Mutating a nanobody against a Campylobacter ABM domain protein

The target is an ABM domain-containing protein from an unclassified Campylobacter.

Target sequence: MNEQISIVVITKPVNSDIKVVKEVIEKAVNSAFNEAGTLMYEWSINGDELHVIERYKDKEAVLAHIKNLASLVEELPKLGVTSKFYIYGEVGDEVKKLLEPRGAVFMSKIGGFIK

Starting nanobody sequence: QVQLQESGGGLVQAGGSLRLSCAASGSIRDFNLMDWDRQAPGKQRELVATISSDGNTRYADSVKGRFTISRDNAKNTVYLQMNSLKPEDTAVYYCNALGNYNRFYFKSYWGQGTQVTVSS

Structure prediction before any mutation:
Amino acid sequence: MNEQISIVVITKPVNSDIKVVKEVIEKAVNSAFNEAGTLMYEWSINGDELHVIERYKDKEAVLAHIKNLASLVEELPKLGVTSKFYIYGEVGDEVKKLLEPRGAVFMSKIGGFIK
Amino acid sequence: QVQLQESGGGLVQAGGSLRLSCAASGSIRDFNLMDWDRQAPGKQRELVATISSDGNTRYADSVKGRFTISRDNAKNTVYLQMNSLKPEDTAVYYCNALGNYNRFYFKSYWGQGTQVTVSS
Repeated sequence: MNEQISIVVITKPVNSDIKVVKEVIEKAVNSAFNEAGTLMYEWSINGDELHVIERYKDKEAVLAHIKNLASLVEELPKLGVTSKFYIYGEVGDEVKKLLEPRGAVFMSKIGGFIK
Repeated sequence: QVQLQESGGGLVQAGGSLRLSCAASGSIRDFNLMDWDRQAPGKQRELVATISSDGNTRYADSVKGRFTISRDNAKNTVYLQMNSLKPEDTAVYYCNALGNYNRFYFKSYWGQGTQVTVSS
């Protein structure tokens, strides 16, 4: 039942012009929209601090997103450098091996619910 | 720049077997993962099987016990042996490789796909 995974990625500072940032995000959003297991994918900005908040059906959906987003690799660096990278839920060893070296912090759930 | 080329698709009757091949134009030793995904008409692409650089494998529940992923590093080729095929297995099958771009980003390489059609 509690198979869903949430991810928060924070980029700060954002060094690129806002037009470039919006163009890259539009591509990422369009790509993620076609991913069957991606339930939420929302980008927000305050000054030079850019957040994406993501929710996935399960750990397989996370892997699918990683592979799909990796097709946009020439665009993503235009946003800036990831400064915070948090993962909520049980992603399994394969996803951990991919993301831990990239600074992912795996959070343990200590309460709450999803209706 | 690595290129992936699938082969081995075709028409087969239910209960039959096919072996798909994915030949890479460069070394496959350095990829984090190599996968077979599939996409049936009107459906989203789904993972079928994955093999890590360490040789660890994972399978979608729908294909466990019927499909086997393997790799030959000397030939830079990944295989998918598909046994006991069902009409539900009808899809375009894609080879995917997940490599490193830099310390933060991955780079994904996709083949063009090969059609598998399973008739009843």

Nothing here is measured in a laboratory: all structures are predicted, and each effect is judged from the computed interface.

1. The first mutant combines Leu33Phe in CDR1 with Arg103Pro and Tyr105Phe in CDR3, and it is predicted to be strongly deleterious. In the starting design, Leu33 rests against target Glu94, Arg103 grazes target Arg102, and Tyr105 lies on target Leu76 and Pro77. The mutant cannot be placed reliably, so its contacts cannot reveal which change is responsible. The starting design remains the baseline.

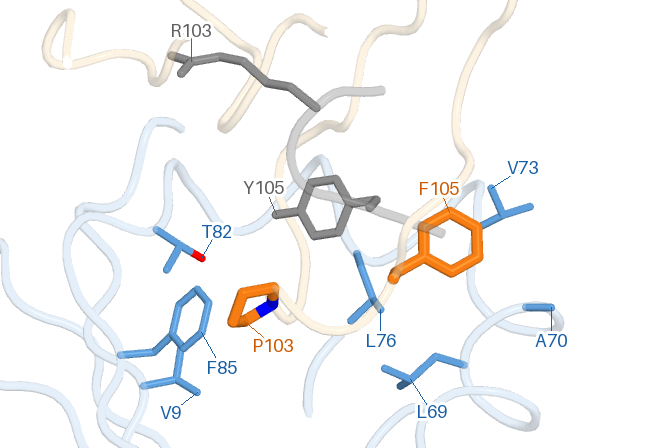
Tyr105Phe and Arg103Pro, with old side chains in gray, new ones in orange, and target residues including Val73, Leu76 and Thr82 in blue. Here and below, any dashes link polar atoms that lie close in one sampled model; some don't hold up in repeat predictions, and the text doesn't count them.

2. With Asn100Asp, Tyr101Arg and Lys107Tyr, all in CDR3, computed binding goes down sharply. In the baseline, Asn100 hydrogen-bonds to target Arg102, while Tyr101 and Lys107 both touch target Val73. A charged arginine may be a poor substitute for an aromatic ring beside that valine, but the mutant has no dependable pose and the three effects cannot be separated.

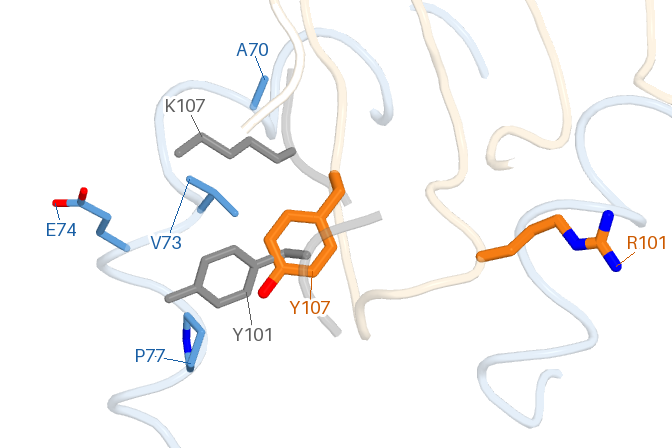
Lys107Tyr and Tyr101Arg near target Ala70, Val73, Glu74 and Pro77.

3. The single CDR3 mutation Lys107Ile is expected to enhance affinity. Isoleucine keeps the lysine's contact with target Val73, and binder Leu33 gains one with target Leu98. A branched hydrocarbon plausibly suits the nonpolar valine, since it can sit there without bringing along a charge that needs water. This mutant becomes the baseline.

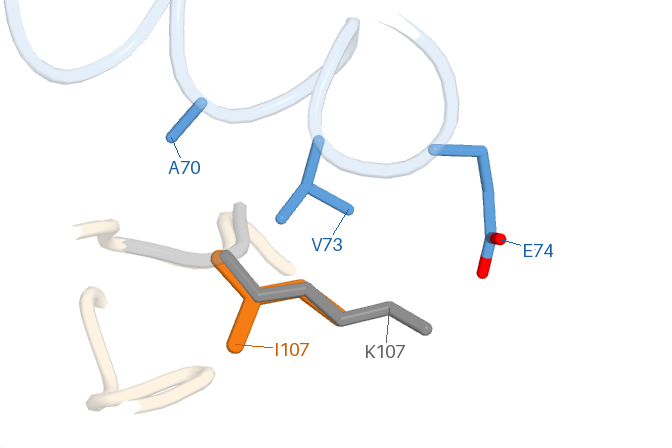
Lys107Ile beside target Ala70, Val73 and Glu74.

4. Ser108Arg, near the end of CDR3, is heavily disfavored by the calculation. The serine sits close to a target helix, touching its Ala70 and hydrogen-bonding to the backbone of its Lys67. No credible complex emerges with arginine, which may be too long for this spot or be repelled by the target lysine.

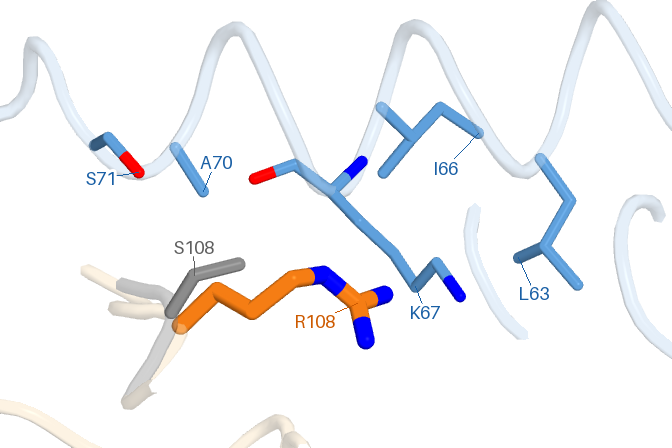
Ser108Arg overlaid on the baseline pose, with target Lys67, Ala70 and Ser71.

5. A mutant spanning all three loops, with Leu33Lys, Thr57Ile and Tyr105Glu, underperforms badly in silico. In the baseline, Leu33 meets target Leu63 and Leu98, Thr57 only brushes target Glu94, and Tyr105 covers target Leu76 and Pro77. The new contacts are uncertain, but placing two charges against nonpolar surfaces is a likely cost.

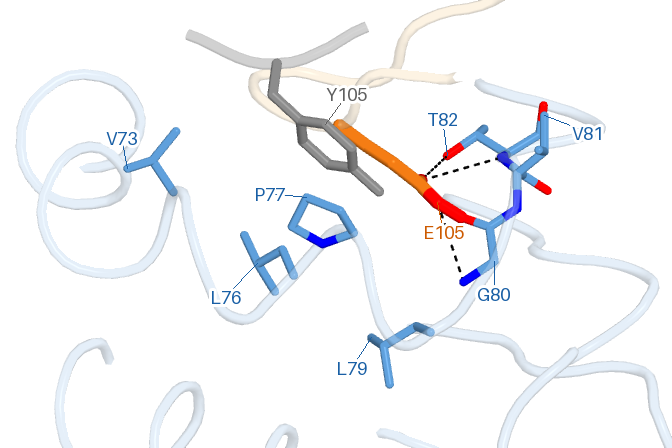
Tyr105Glu with target Val73, Leu76, Pro77 and Gly80.

6. Asn96Arg, at the base of CDR3, is expected to reduce affinity greatly. The asparagine makes only marginal contact with target Lys67, and the mutant finds no convincing position on the target. Arginine probably crowds that lysine with a like charge, and it could compete for binder Asp35 and Asp37, the lysine's salt-bridge partners.

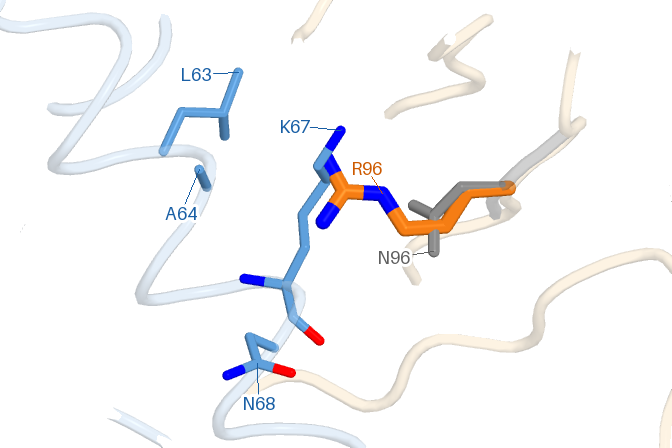
Asn96Arg overlaid on the baseline pose, near target Leu63, Ala64, Lys67 and Asn68.

7. Together, the CDR3 mutations Asn96Leu, Phe106Val and Ser108Trp send computed binding far down. They alter a light contact with target Lys67 at position 96, a ring nestled among target Ile66, Leu98, Leu99 and Arg102 at 106, and a hydrogen bond to the target backbone at 108. Valine may be too short and tryptophan too bulky, though there is no trustworthy pose to confirm either idea.

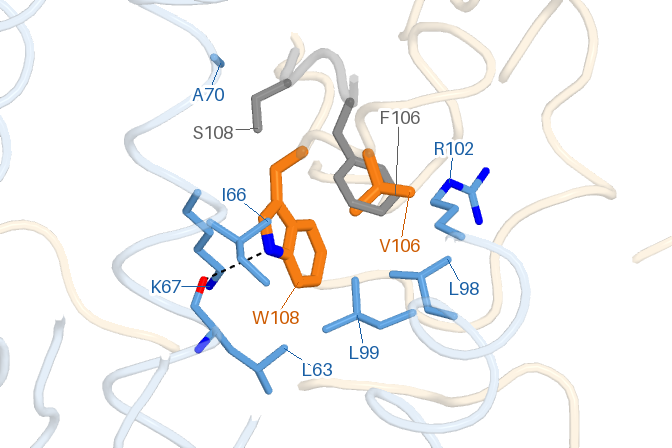
Phe106Val and Ser108Trp among target Ile66, Lys67, Ala70, Leu98 and Arg102.

8. Changing three consecutive CDR3 residues, through Arg103Tyr, Phe104Glu and Tyr105Glu, is predicted to be highly deleterious. In the baseline, Arg103 skims target Arg102, and the backbones of Phe104 and Tyr105 hydrogen-bond to it. Glutamates might seem attractive near an arginine, but these bonds depend on loop shape, and Tyr105 also covers target Leu76 and Pro77. With the mutant's placement unresolved, the cause stays open.

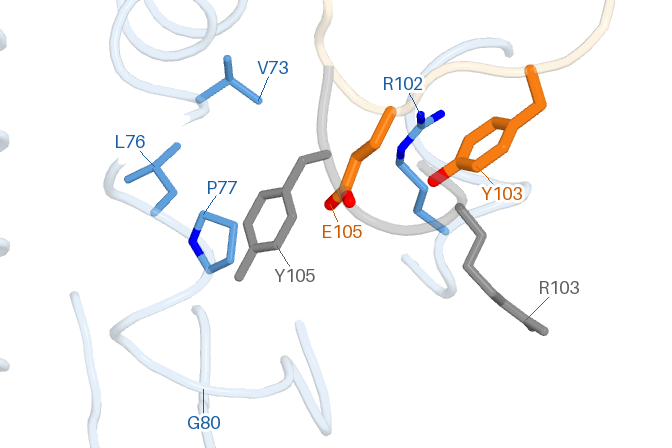
Tyr105Glu and Arg103Tyr overlaid on the baseline pose, with target Leu76, Pro77 and Arg102.

9. The calculation strongly disfavors the combination of Asn32His, Thr50Val and Leu98Val, one in each CDR. Before mutation, binder Asn32 and Leu98 both touch the target's own Leu98, the binder leucine also reaches target Ile66, and Thr50 just meets target Glu94. Shortening the leucine could loosen this hydrophobic packing, but the mutant's geometry is too uncertain to tell.

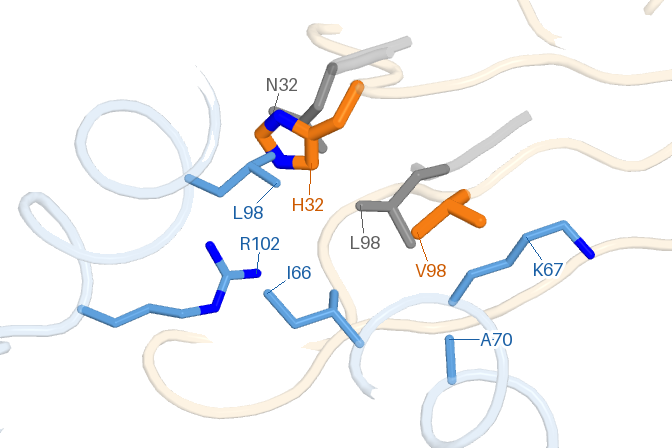
Leu98Val and Asn32His facing target Ile66, Lys67 and Leu98.

10. Phe106Pro in CDR3 causes a steep fall in computed binding. It removes the ring that contacts target Ile66, Leu98, Leu99 and Arg102, and no reliable arrangement results. Proline has little reach and restricts the backbone, so it may both vacate this patch and distort the loop.

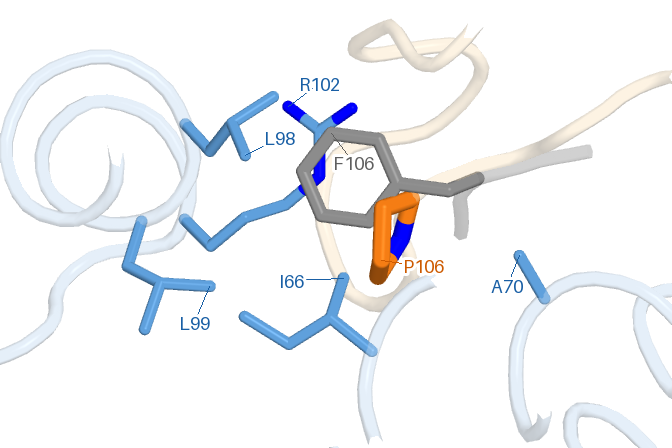
Phe106Pro with target Ile66, Leu98, Leu99 and Arg102.

11. Ser108Asp is predicted to be neutral. Aspartate still touches target Ala70 and trades the serine's hydrogen bond to the target Lys67 backbone for one to target Ser71. Elsewhere, target Lys67 gains a hydrogen bond with binder Thr50 but loses its salt bridge to binder Asp37, and binder Leu33 and Leu98 lose some packing. Gains and losses appear to cancel, and the baseline keeps serine.

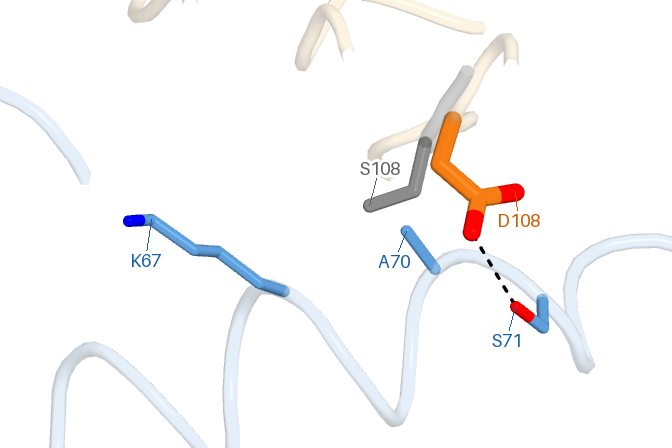
Ser108Asp beside target Lys67, Ala70 and Ser71.

12. Phe106Ser underperforms in silico by a wide margin. Serine forms a hydrogen bond with target Arg102 but gives up the ring's packing against that residue and target Ile66, Leu98 and Leu99. Binder Leu33 and Ser108 also lose contacts, while binder Asn96 and Leu98 settle against target Lys67. A polar bond apparently cannot make up for the lost nonpolar surface.

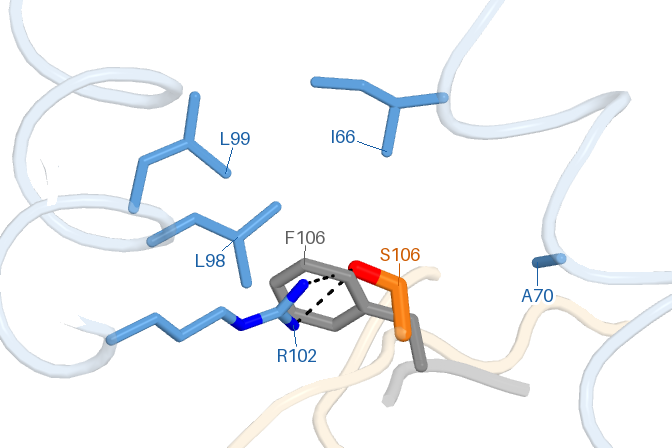
Phe106Ser near target Ile66, Leu98, Leu99 and Arg102.

13. Asn100Leu in CDR3 is expected to reduce affinity. Leucine still lies against target Arg102, but its side chain cannot form the asparagine's hydrogen bond. The backbone of binder Arg103 picks up a bond to that arginine, while binder Asp35 loses packing with target Lys67. The result suggests that position 100 needs a polar partner for the charged guanidinium group.

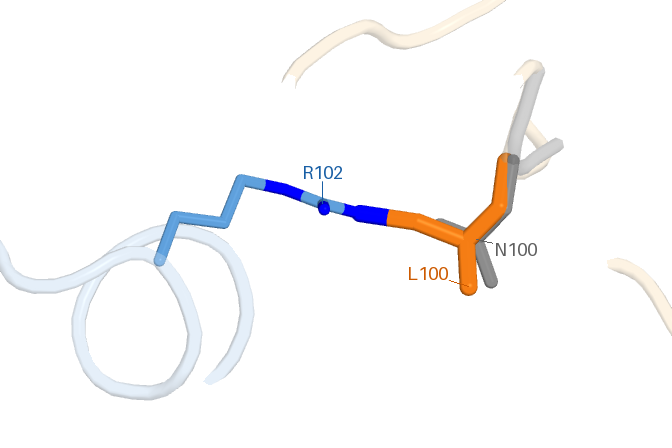
Asn100Leu next to target Arg102.

14. With Phe106Leu, computed binding goes up. Leucine keeps the contacts with target Leu98 and Arg102 but no longer reaches target Ile66 or Leu99. Binder Asn96 closes on target Lys67, and binder Leu33 leaves target Leu63. The contacts alone do not explain the gain; leucine may fit more easily than the ring while supplying hydrophobic reach that serine and proline lack. The baseline now carries Lys107Ile and Phe106Leu.

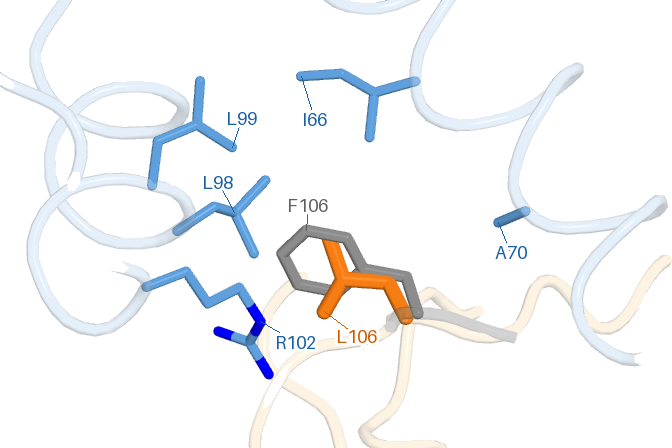
Phe106Leu among target Ile66, Leu98, Leu99 and Arg102.

15. Leu33Ile, Arg103Pro and Tyr105Asp are jointly predicted to be severely deleterious. In the baseline, Leu33 touches target Glu94 and Leu98, Arg103 grazes target Arg102, and Tyr105 rests on target Leu76 and Pro77. The mutant has no well-defined binding mode. Aspartate seems ill suited to the tyrosine's nonpolar site, although the proline or isoleucine could also contribute.

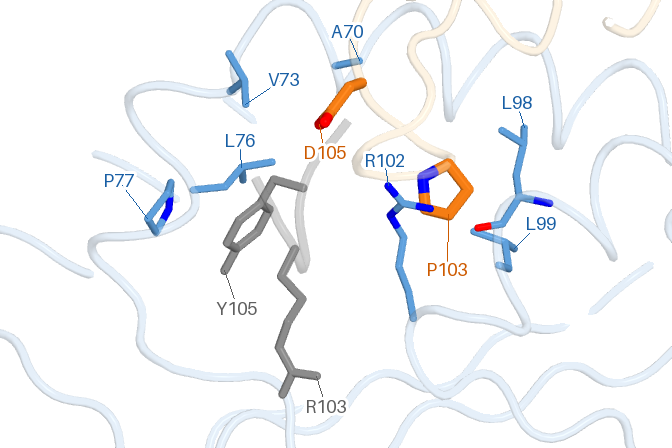
Tyr105Asp and Arg103Pro overlaid on the baseline pose, near target Leu76, Pro77 and Arg102.

16. Asn56Ser in CDR2, Tyr105Phe and the reversion Ile107Lys leave computed binding about unchanged. Ser56 loses a faint contact with target Lys97, Phe105 still covers target Leu76 and Pro77, and Lys107 still meets target Val73. The ring at 105 therefore seems more important than its hydroxyl. Since isoleucine alone is favored over lysine in mutant 3, opposing effects may be hidden here. None of these mutations is carried forward.

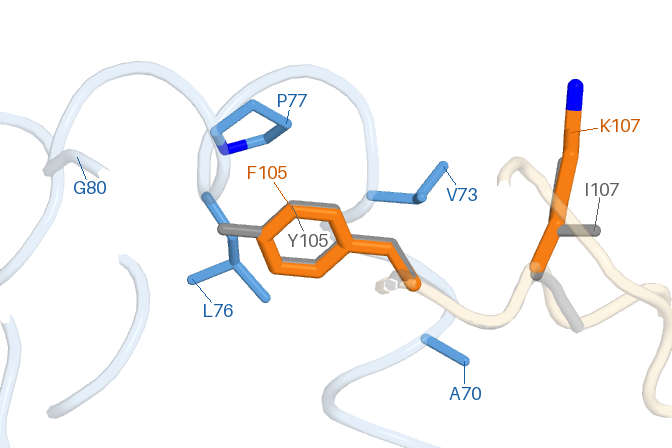
Tyr105Phe and Ile107Lys with target Val73, Leu76 and Pro77.

17. The CDR3 combination of Asn96Met, Asn100Asp and Phe104Asn is predicted to be beneficial. Met96 maintains packing against target Lys67, and Asp100 turns the hydrogen bond with target Arg102 into a salt bridge. Position 104 loses its backbone bond to that arginine, but the backbones of binder Asn102 and Tyr105 gain such bonds. Binder Arg58 also moves away from the like charge of target Lys59. The salt bridge is an appealing explanation, yet no mutation is isolated, and Asn100Asp also occurs in the disfavored mutant 2. All three join the baseline.

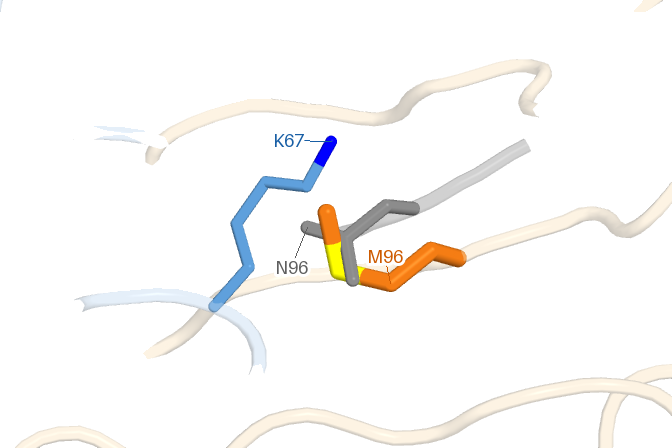
Asn96Met beside target Lys67.

The best design overall carries Asn96Met, Asn100Asp, Phe104Asn, Phe106Leu and Lys107Ile, all in CDR3. It far outperforms the starting nanobody in silico, and its interface is predicted with confidence.

Final sequence: QVQLQESGGGLVQAGGSLRLSCAASGSIRDFNLMDWDRQAPGKQRELVATISSDGNTRYADSVKGRFTISRDNAKNTVYLQMNSLKPEDTAVYYCMALGDYNRNYLISYWGQGTQVTVSS

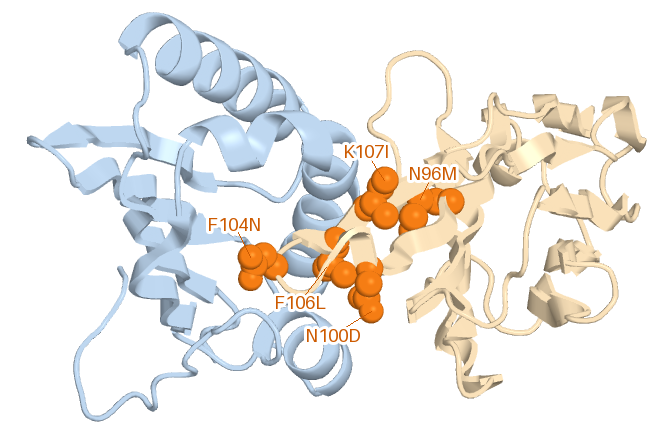
The whole final complex, with the target in pale blue, the binder in pale orange and the side chains that differ from the start as orange spheres.

Against this target, the predictions favor a CDR3 that lays hydrophobic side chains across the helices. That means an aromatic ring at 105 for target Leu76 and Pro77, leucine at 106 for target Leu98 and Arg102, and isoleucine at 107, alongside Tyr101, for target Val73.

Around this patch, the favored design pairs the target's positive charges with acids. Binder Asp35 and Asp37 engage target Lys67, with Met96 and Trp110 packed against it. Target Arg102 meets the CDR3 backbone and a polar side chain at 100, aspartate in the best design. Position 108 suits a small polar residue, serine or aspartate, against target Ala70 and Ser71.

The calculations argue against arginine at 96 or 108, proline or serine at 106, and leucine at 100. Acidic residues at 105 and proline at 103 also look unfavorable, although that evidence comes only from combined mutations.